# Minibinder edits against a Streptomycetaceae DciA family protein

Target, a DciA family protein from Streptomycetaceae: MSLRTPEWFAPLDRWWLPAVGQDLARNVTPLGLDGQDRLHLTCSTRVWQIQTRLLEQPLTTRVNRCTPQTVAGIVAHVAGQR

Starting binder: SKEEKVIDKIIKQLSKIATLATAAGGGLVKEYKELYKYIEKVEKFVKKELKKSKGNKKLQKLLKKIKKFLKKLKKEVKKELKKQ

Here is the predicted structure of the unmutated complex.
């Protein structure tokens, strides 16, 4: 599994922060896009992972308003998971 | 829009739940009690919004998922409080 980071991806304060807000952005960080154009996220805790999955549809909609490329959905991971 | 404002508030409420849950991971009864009380506050809001949002299938579906999550989390917190 390899993730891509297009040119628009790097400045998270330009698209991620306005899409999801400050509280979520502090705890959930985009990693990149997979081969199915899903946005992979790392979450600081399991509770944040569960909540991010619950909010998949509204978060995807909000991300797509702020990015030049349409993402197909999200995949939420927990930081340091083994 | 009215739907967007509800979603904004839900994100803020869930963010606070996640913050309180992280704090309660230290094992303090006080922090578990704070989390439990706040979960109940969010449950009341979700119940109110479910009544208001009849006819909005997307919002109804989201609110029902959140209600189920809150019920499950509240049960887990209650178990931790009983261990005291």
């Amino acid at each position: 599994m390899s993730l891509r980071t297009p040119e628009w991806f790097a400045p998270l304060d330009r698209w991620w922060l306005p899409a999801v807000g400050q509280d979520l952005a502090r705890n959930v960080t985009p990693l990149g896009l997979d081969g199915q154009d899903r946005l992979h996220l790392t979450c600081s805790t399991r509770v944040w992972q569960i909540q991010t999955r619950l909010l998949e549809q509204p978060l995807t909609t909000r991300v797509n308003r702020c990015t030049p490329q349409t993402v197909a959905g999200i995949v939420a991971h927990v930081a340091g998971q083994r | 829009s009215k739907e967007e404002k509800v979603i904004d508030k839900i994100i803020k409420q869930l963010s606070k739940i996640a913050t309180l849950a992280t704090a309660a991971g230290g094992g303090l009864v006080k922090e578990y009690k704070e989390l439990y009380k706040y979960i109940e506050k969010v449950e009341k809001f979700v119940k109110k919004e479910l009544k208001k949002s009849k006819g909005n299938k997307k919002l109804q579906k989201l609110l029902k998922k959140i209600k189920k999550f809150l019920k499950k989390l509240k049960k887990e917190v209650k178990k931790e409080l009983k261990k005291q």

All structures and binding outcomes were computed, not measured.

## Helix 1 and the target's arginines

Trial 1 made the binder edits E4Q/I7M, and the interface was predicted to be far weaker than in the parent, the best design so far. In helix 1, E4 had formed salt bridges with target R62 and R65, whereas neutral Q4 only hydrogen-bonded to R65. M7 kept the contact of I7 with target P58 but lost that with R62. Lost charge pairing was a plausible cause, although neither edit was tested alone.

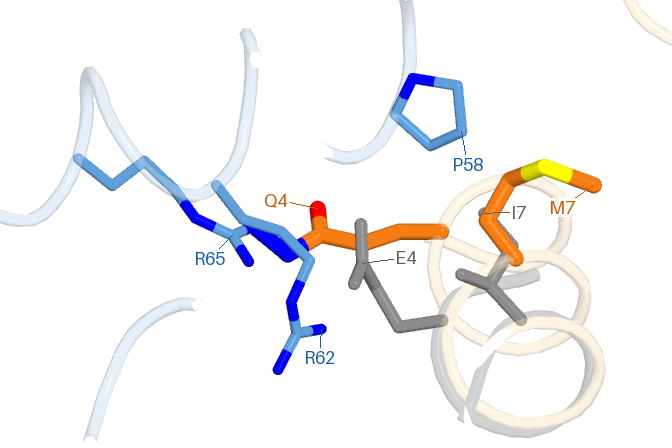
E4Q/I7M near target P58, R62 and R65, with old side chains in gray, new ones in orange and target residues in blue. Here and below, any dashes link polar atoms that lie close in one sampled model; the text follows the consensus of the predictions, so the two can differ.

In trial 2, I7L/L62A rendered the binder a much poorer predicted partner. I7 had rested against target P58 and R62, while the binder's L62, in helix 3, only grazed the target. The variant had no reliable pose, so its contacts offered no explanation.

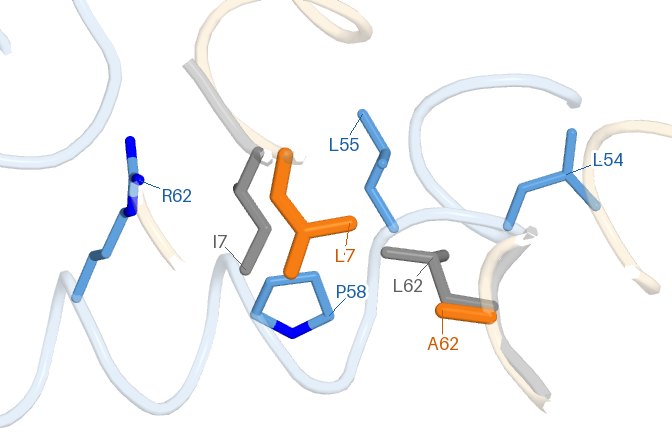
I7L/L62A overlaid on the parent's pose, near target L54, L55, P58 and R62.

## Helix 1 around target W48 and Q51

Predicted binding under S15N/I17V, in trial 3, was improved, and this variant became the parent. N15 retained the serine's contacts with target D23 and W48, and its longer amide side chain added a hydrogen bond to target Q51. I17 had scarcely reached Q51, and V17 made no lasting contact. Elsewhere, binder I11 gained target L55, while E4, I7 and F69 lost some contacts. The new hydrogen bond may have helped, but the two edits were not separated.

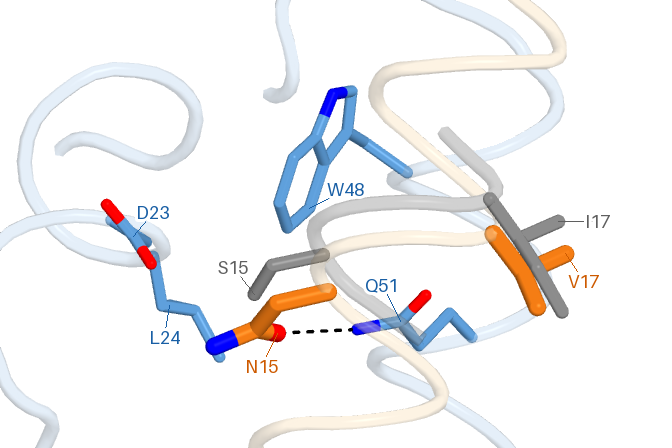
S15N/I17V near target D23, L24, W48 and Q51.

The N15D/A18L variant of trial 4 was predicted to associate far less readily than the parent, and its placement was uncertain. Aspartate would put a negative charge beside target D23, and leucine would add bulk where the small A18 had met target W48. Either could have disrupted the fit.

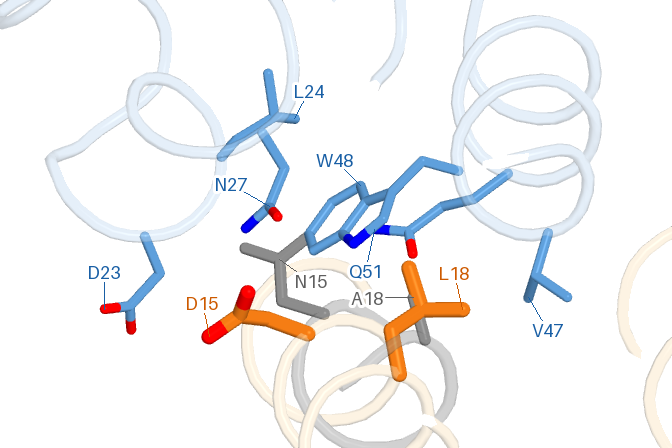
N15D/A18L near target D23, L24, V47, W48 and Q51.

For L14Y, in trial 5, the modelled interface was much weaker. L14 had lain against target Q51 and L55, with a backbone hydrogen bond to Q51. The tyrosine variant could not be placed with confidence, suggesting that this site did not accommodate the ring.

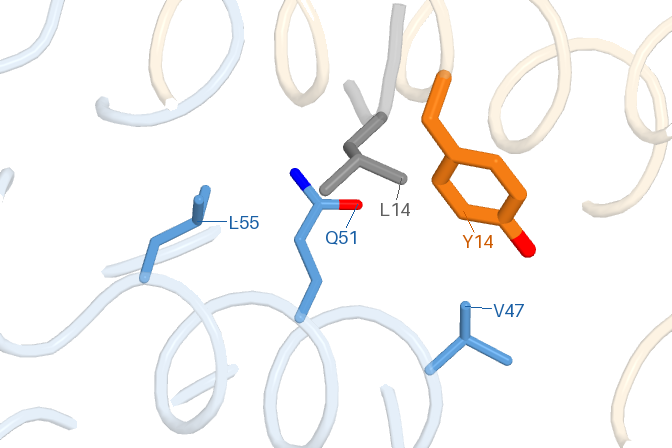
L14Y overlaid on the parent's pose, near target V47, Q51 and L55.

In trial 6, E4M/N15G made the binder far less potent in the prediction. M4 gave up the salt bridges to target R62 and R65. G15, lacking a side chain, lost the hydrogen bond to target Q51 and the packing against D23 and W48. Both losses probably contributed.

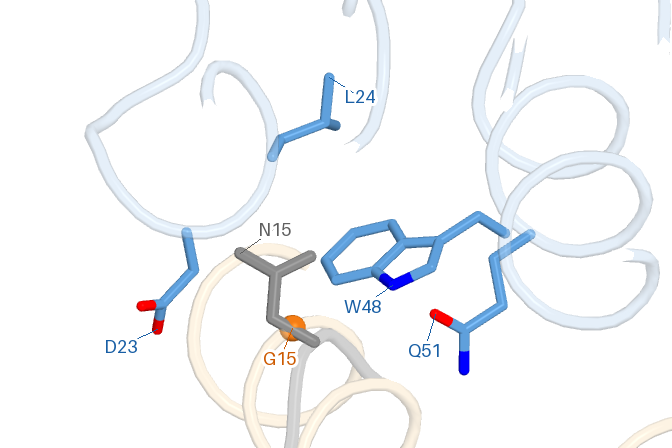
N15G near target D23, L24, W48 and Q51.

Computed binding under N15D/A18I, in trial 7, was severely impaired, with no dependable pose. As in trial 4, an acid replaced the amide near target D23 and a larger hydrophobic residue faced target W48. Using isoleucine instead of leucine did not rescue the combination.

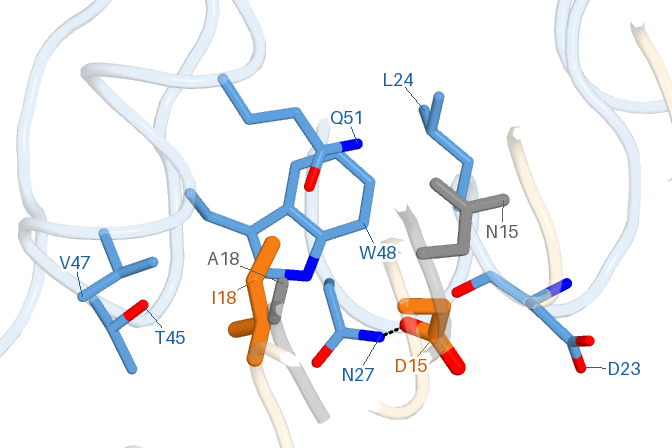
N15D/A18I near target D23, L24, V47, W48 and Q51.

The I7A/N15R variant of trial 8 was expected to associate much less readily. I7 had only brushed target P58 and R62 in this parent. Arginine might in principle pair with target D23, but it is far longer than N15 and may not have fitted. No clear pose emerged to settle this.

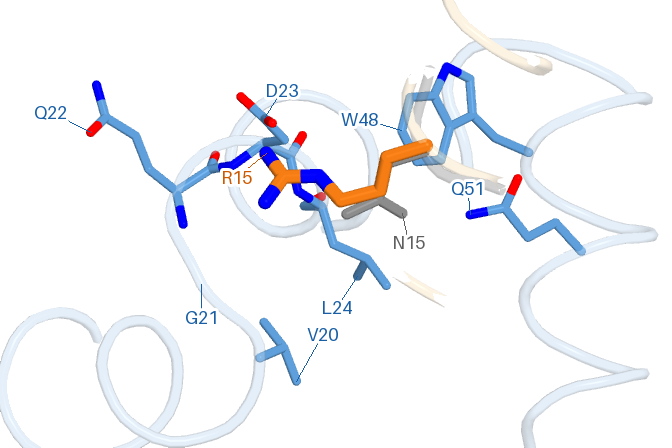
N15R overlaid on the parent's pose, near target D23, L24, W48 and Q51.

For E4K/A18D, in trial 9, the predicted interface was far poorer and the pose unresolved. K4 reversed the charge facing target R62 and R65, and D18 replaced a methyl group against target W48 with a carboxylate. Both were chemically unfavorable, and their effects could not be distinguished.

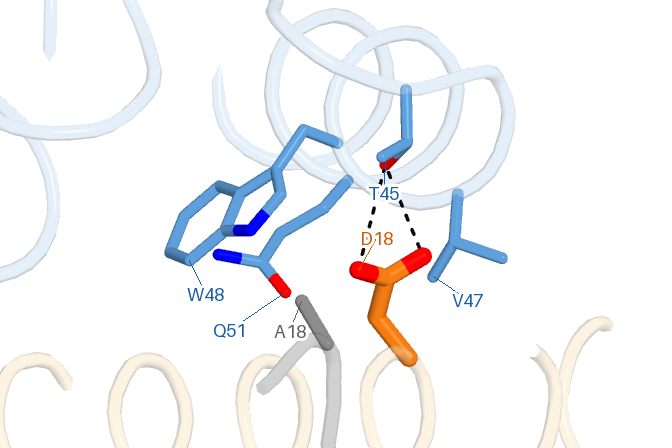
A18D near target T45, V47, W48 and Q51.

In trial 10, A18E/A21W sharply reduced the binder's predicted potency and left no credible pose. The two alanines had sat against target W48 and V47, respectively. Larger side chains may have kept helix 1 from approaching this surface.

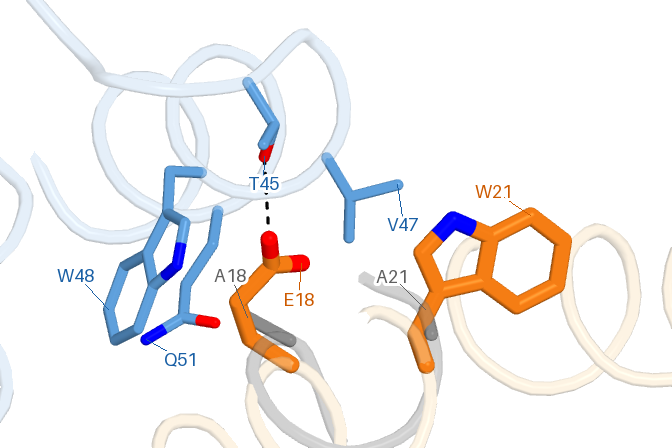
A18E/A21W near target T45, V47, W48 and Q51.

## Helix 3 and accompanying edits in helix 1

Modelled binding under E4M/K65E, in trial 11, was impaired. M4 again lost the salt bridges to target R62 and R65, while binder position 65 only skimmed target L54 with either side chain. The contacts therefore pointed to E4M. The milder decline than in trial 6 hinted that N15G had carried its own cost.

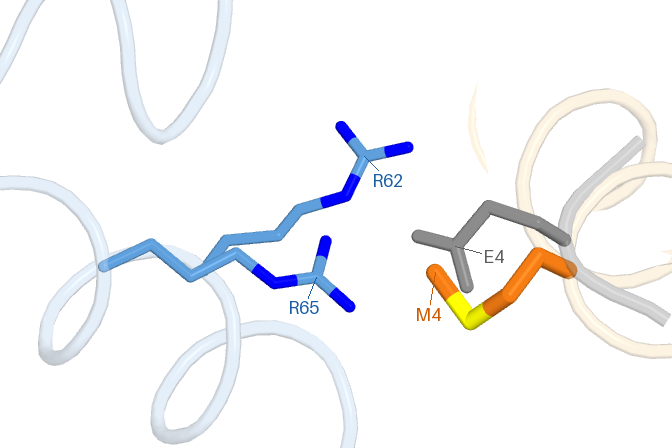
E4M near target R62 and R65.

The N15H/L62V variant of trial 12 was predicted to associate far less readily, without a settled pose. Histidine put a ring where N15 had fitted among target D23, W48 and Q51. The binder's L62 had little target contact, although shortening it could have affected the binder's own packing.

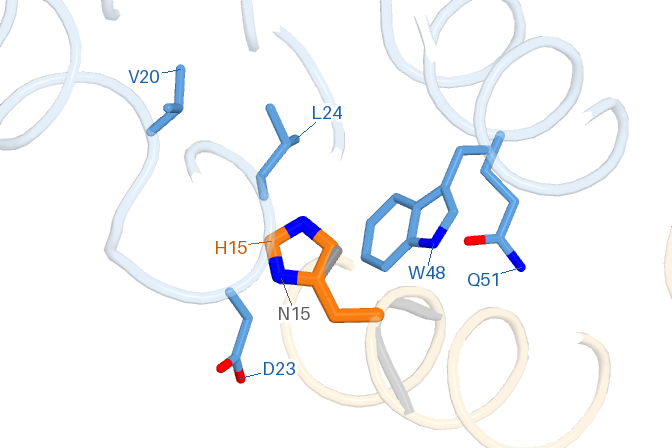
N15H near target V20, D23, L24, W48 and Q51.

For F69L, in trial 13, the computed interface was much worse. F69, in helix 3, had covered target I50 and L54, but leucine reached only I50. Binder K65 and I66 picked up contacts with L54, while E4 lost its salt bridge to target R62. The broad aromatic ring apparently supplied a fit that leucine could not.

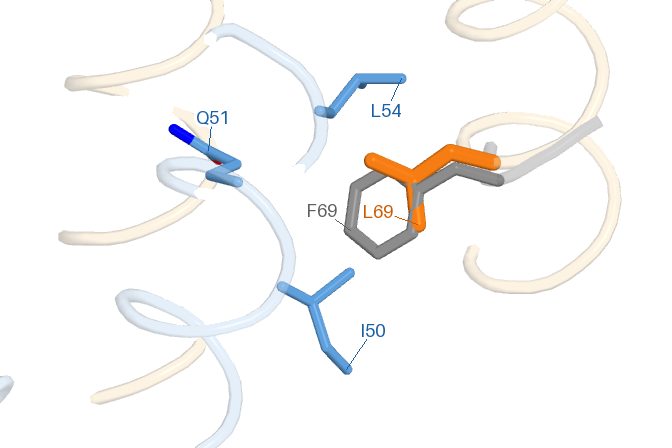
F69L near target I50, Q51 and L54.

## The helix 1 face from target V47 to L55

In trial 14, L14Y/T22K left the binder far less potent by prediction, with no reliable pose. T22 had lightly touched target T45 and W48. Because L14Y alone had caused a large decline, little could be concluded about the lysine.

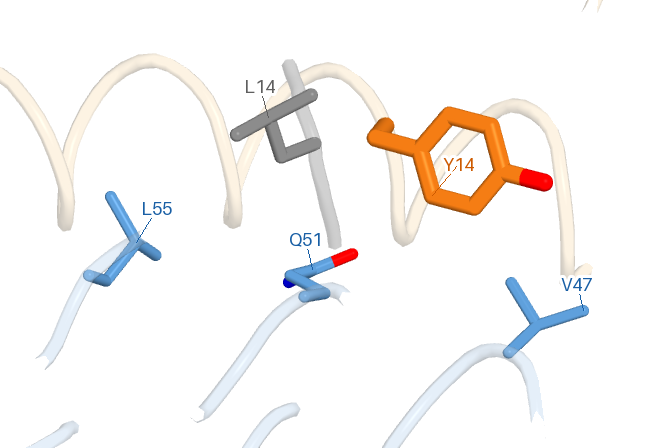
L14Y overlaid on the parent's pose, near target V47, Q51 and L55.

Predicted binding under A18E, in trial 15, was greatly impaired, and the pose was again uncertain. This single edit showed that replacing the alanine against target W48 was sufficient for a large loss. Size, charge or both could have been responsible.

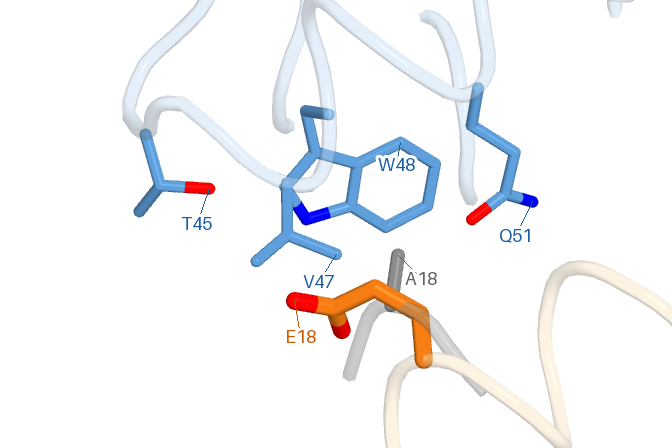
A18E near target T45, V47, W48 and Q51.

The L14Q/L62M variant of trial 16 was expected to associate less readily than the parent. Q14 still contacted target Q51 and L55 and hydrogen-bonded to Q51, while binder M62 and I66 gained packing on target P58 and L54, respectively. These contacts did not explain the decline, though polar glutamine may suit L55 less well than leucine does.

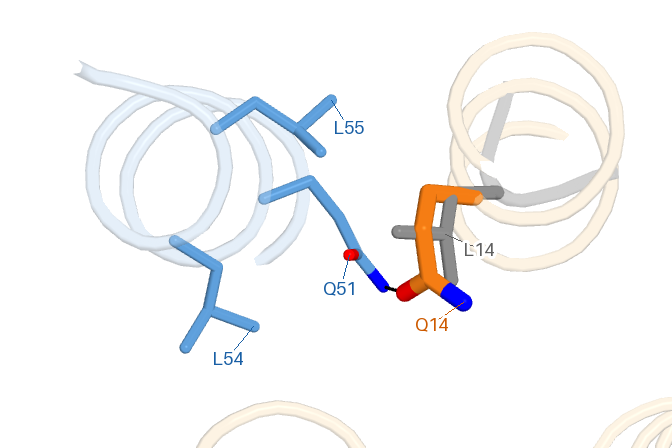
L14Q near target Q51, L54 and L55.

For A18G, in trial 17, the predicted interface was stronger, and the edit was carried forward. G18 only grazed target V47, W48 and Q51, where alanine had pressed on W48. Binder K65 gained target L54 and F69 regained target Q51, although the E4 salt bridge to target R62 and the N15 hydrogen bond to Q51 disappeared. Removing the methyl group may have let the helices seat better, consistent with the losses in every variant with a larger residue here.

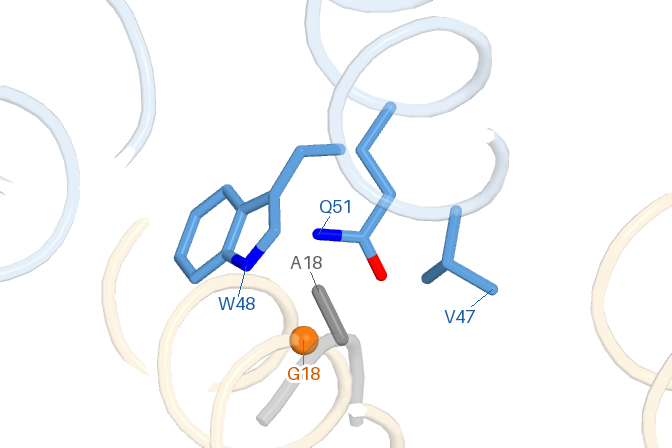
A18G near target V47, W48 and Q51.

## The surface around target V20 and L24

In trial 18, I11Y/F69Y raised the binder's predicted potency and gave a new parent. I11 had contacted target L55 and R62. Y11 kept both, extended to target V20, L24 and L59, and hydrogen-bonded to the V20 backbone. Y69 preserved the ring's packing on target I50, Q51 and L54 and added a hydrogen bond to Q51. Binder N15 exchanged its contact with target D23 for a hydrogen bond to the L24 backbone, and L14 lost its packing on Q51. Both tyrosines combined hydrophobic contact with a polar bond, but neither was tested alone.

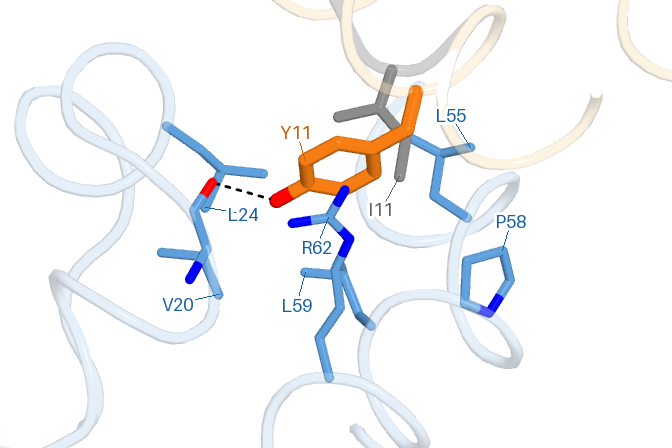
I11Y near target V20, L24, L55, P58, L59 and R62.

Computed binding under L14M/N15E, in trial 19, was impaired. M14 reproduced the leucine's contacts with target Q51 and L55. E15 hydrogen-bonded to the backbone of target D23 and L24, but lost W48 and brought its charge close to that of D23. Binder Y11 and A21 also lost target L24 and V47, respectively. Charge repulsion may have outweighed the added bonding, although L14M could have contributed.

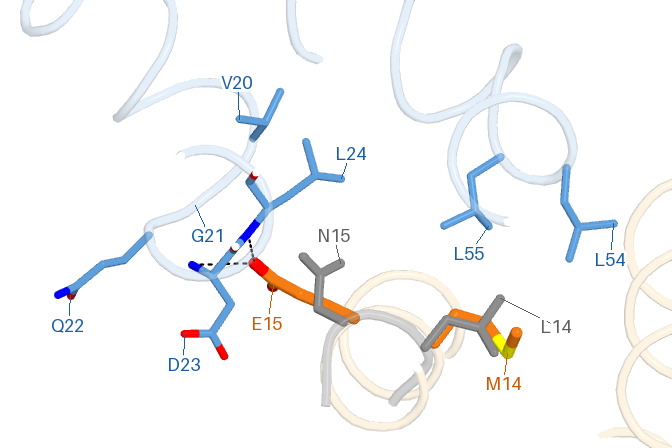
L14M/N15E near target D23, L24, L54 and L55.

## What the predictions favor

The best design came from trial 18 and carried I11Y/S15N/I17V/A18G/F69Y. It had a confidently modelled interface and was predicted to bind far better than the starting binder.

Final binder: SKEEKVIDKIYKQLNKVGTLATAAGGGLVKEYKELYKYIEKVEKFVKKELKKSKGNKKLQKLLKKIKKYLKKLKKEVKKELKKQ

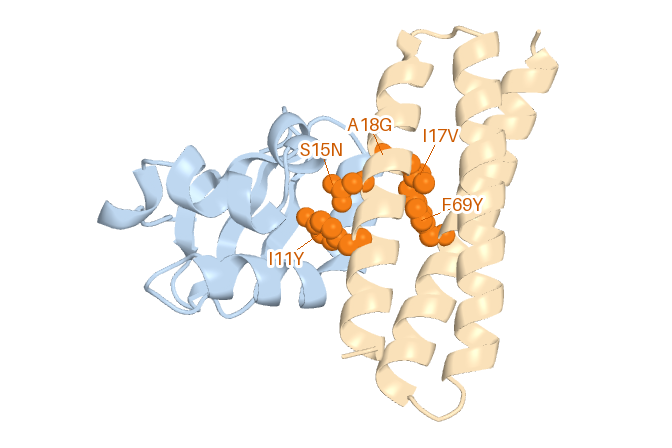
The final complex, with the target in pale blue, the binder in pale orange and side chains that differ from the start as orange spheres.

The predictions favored an interface carried by helix 1 and supported by an aromatic ring at position 69 of helix 3. In the best design, acidic E4 and D8 paired with target R65 and R62, respectively, and I7 rested on target P58. Y11 filled the hydrophobic surface around target V20, L24, L55 and L59, while Y69 covered target I50 and L54 and bonded to Q51. Leucine was preferred at position 14, against target L55, and a compact neutral amide at 15. Small residues suited the surface at target V47 and W48, where G18 made a backbone hydrogen bond to W48, T22 also bonded to W48, and A21 met V47.

Single edits argued against tyrosine at 14, glutamate at 18 and leucine at 69. Paired edits suggested, less firmly, avoiding loss of the acid at 4, charged or bulky residues or glycine at 15, and added bulk at 18.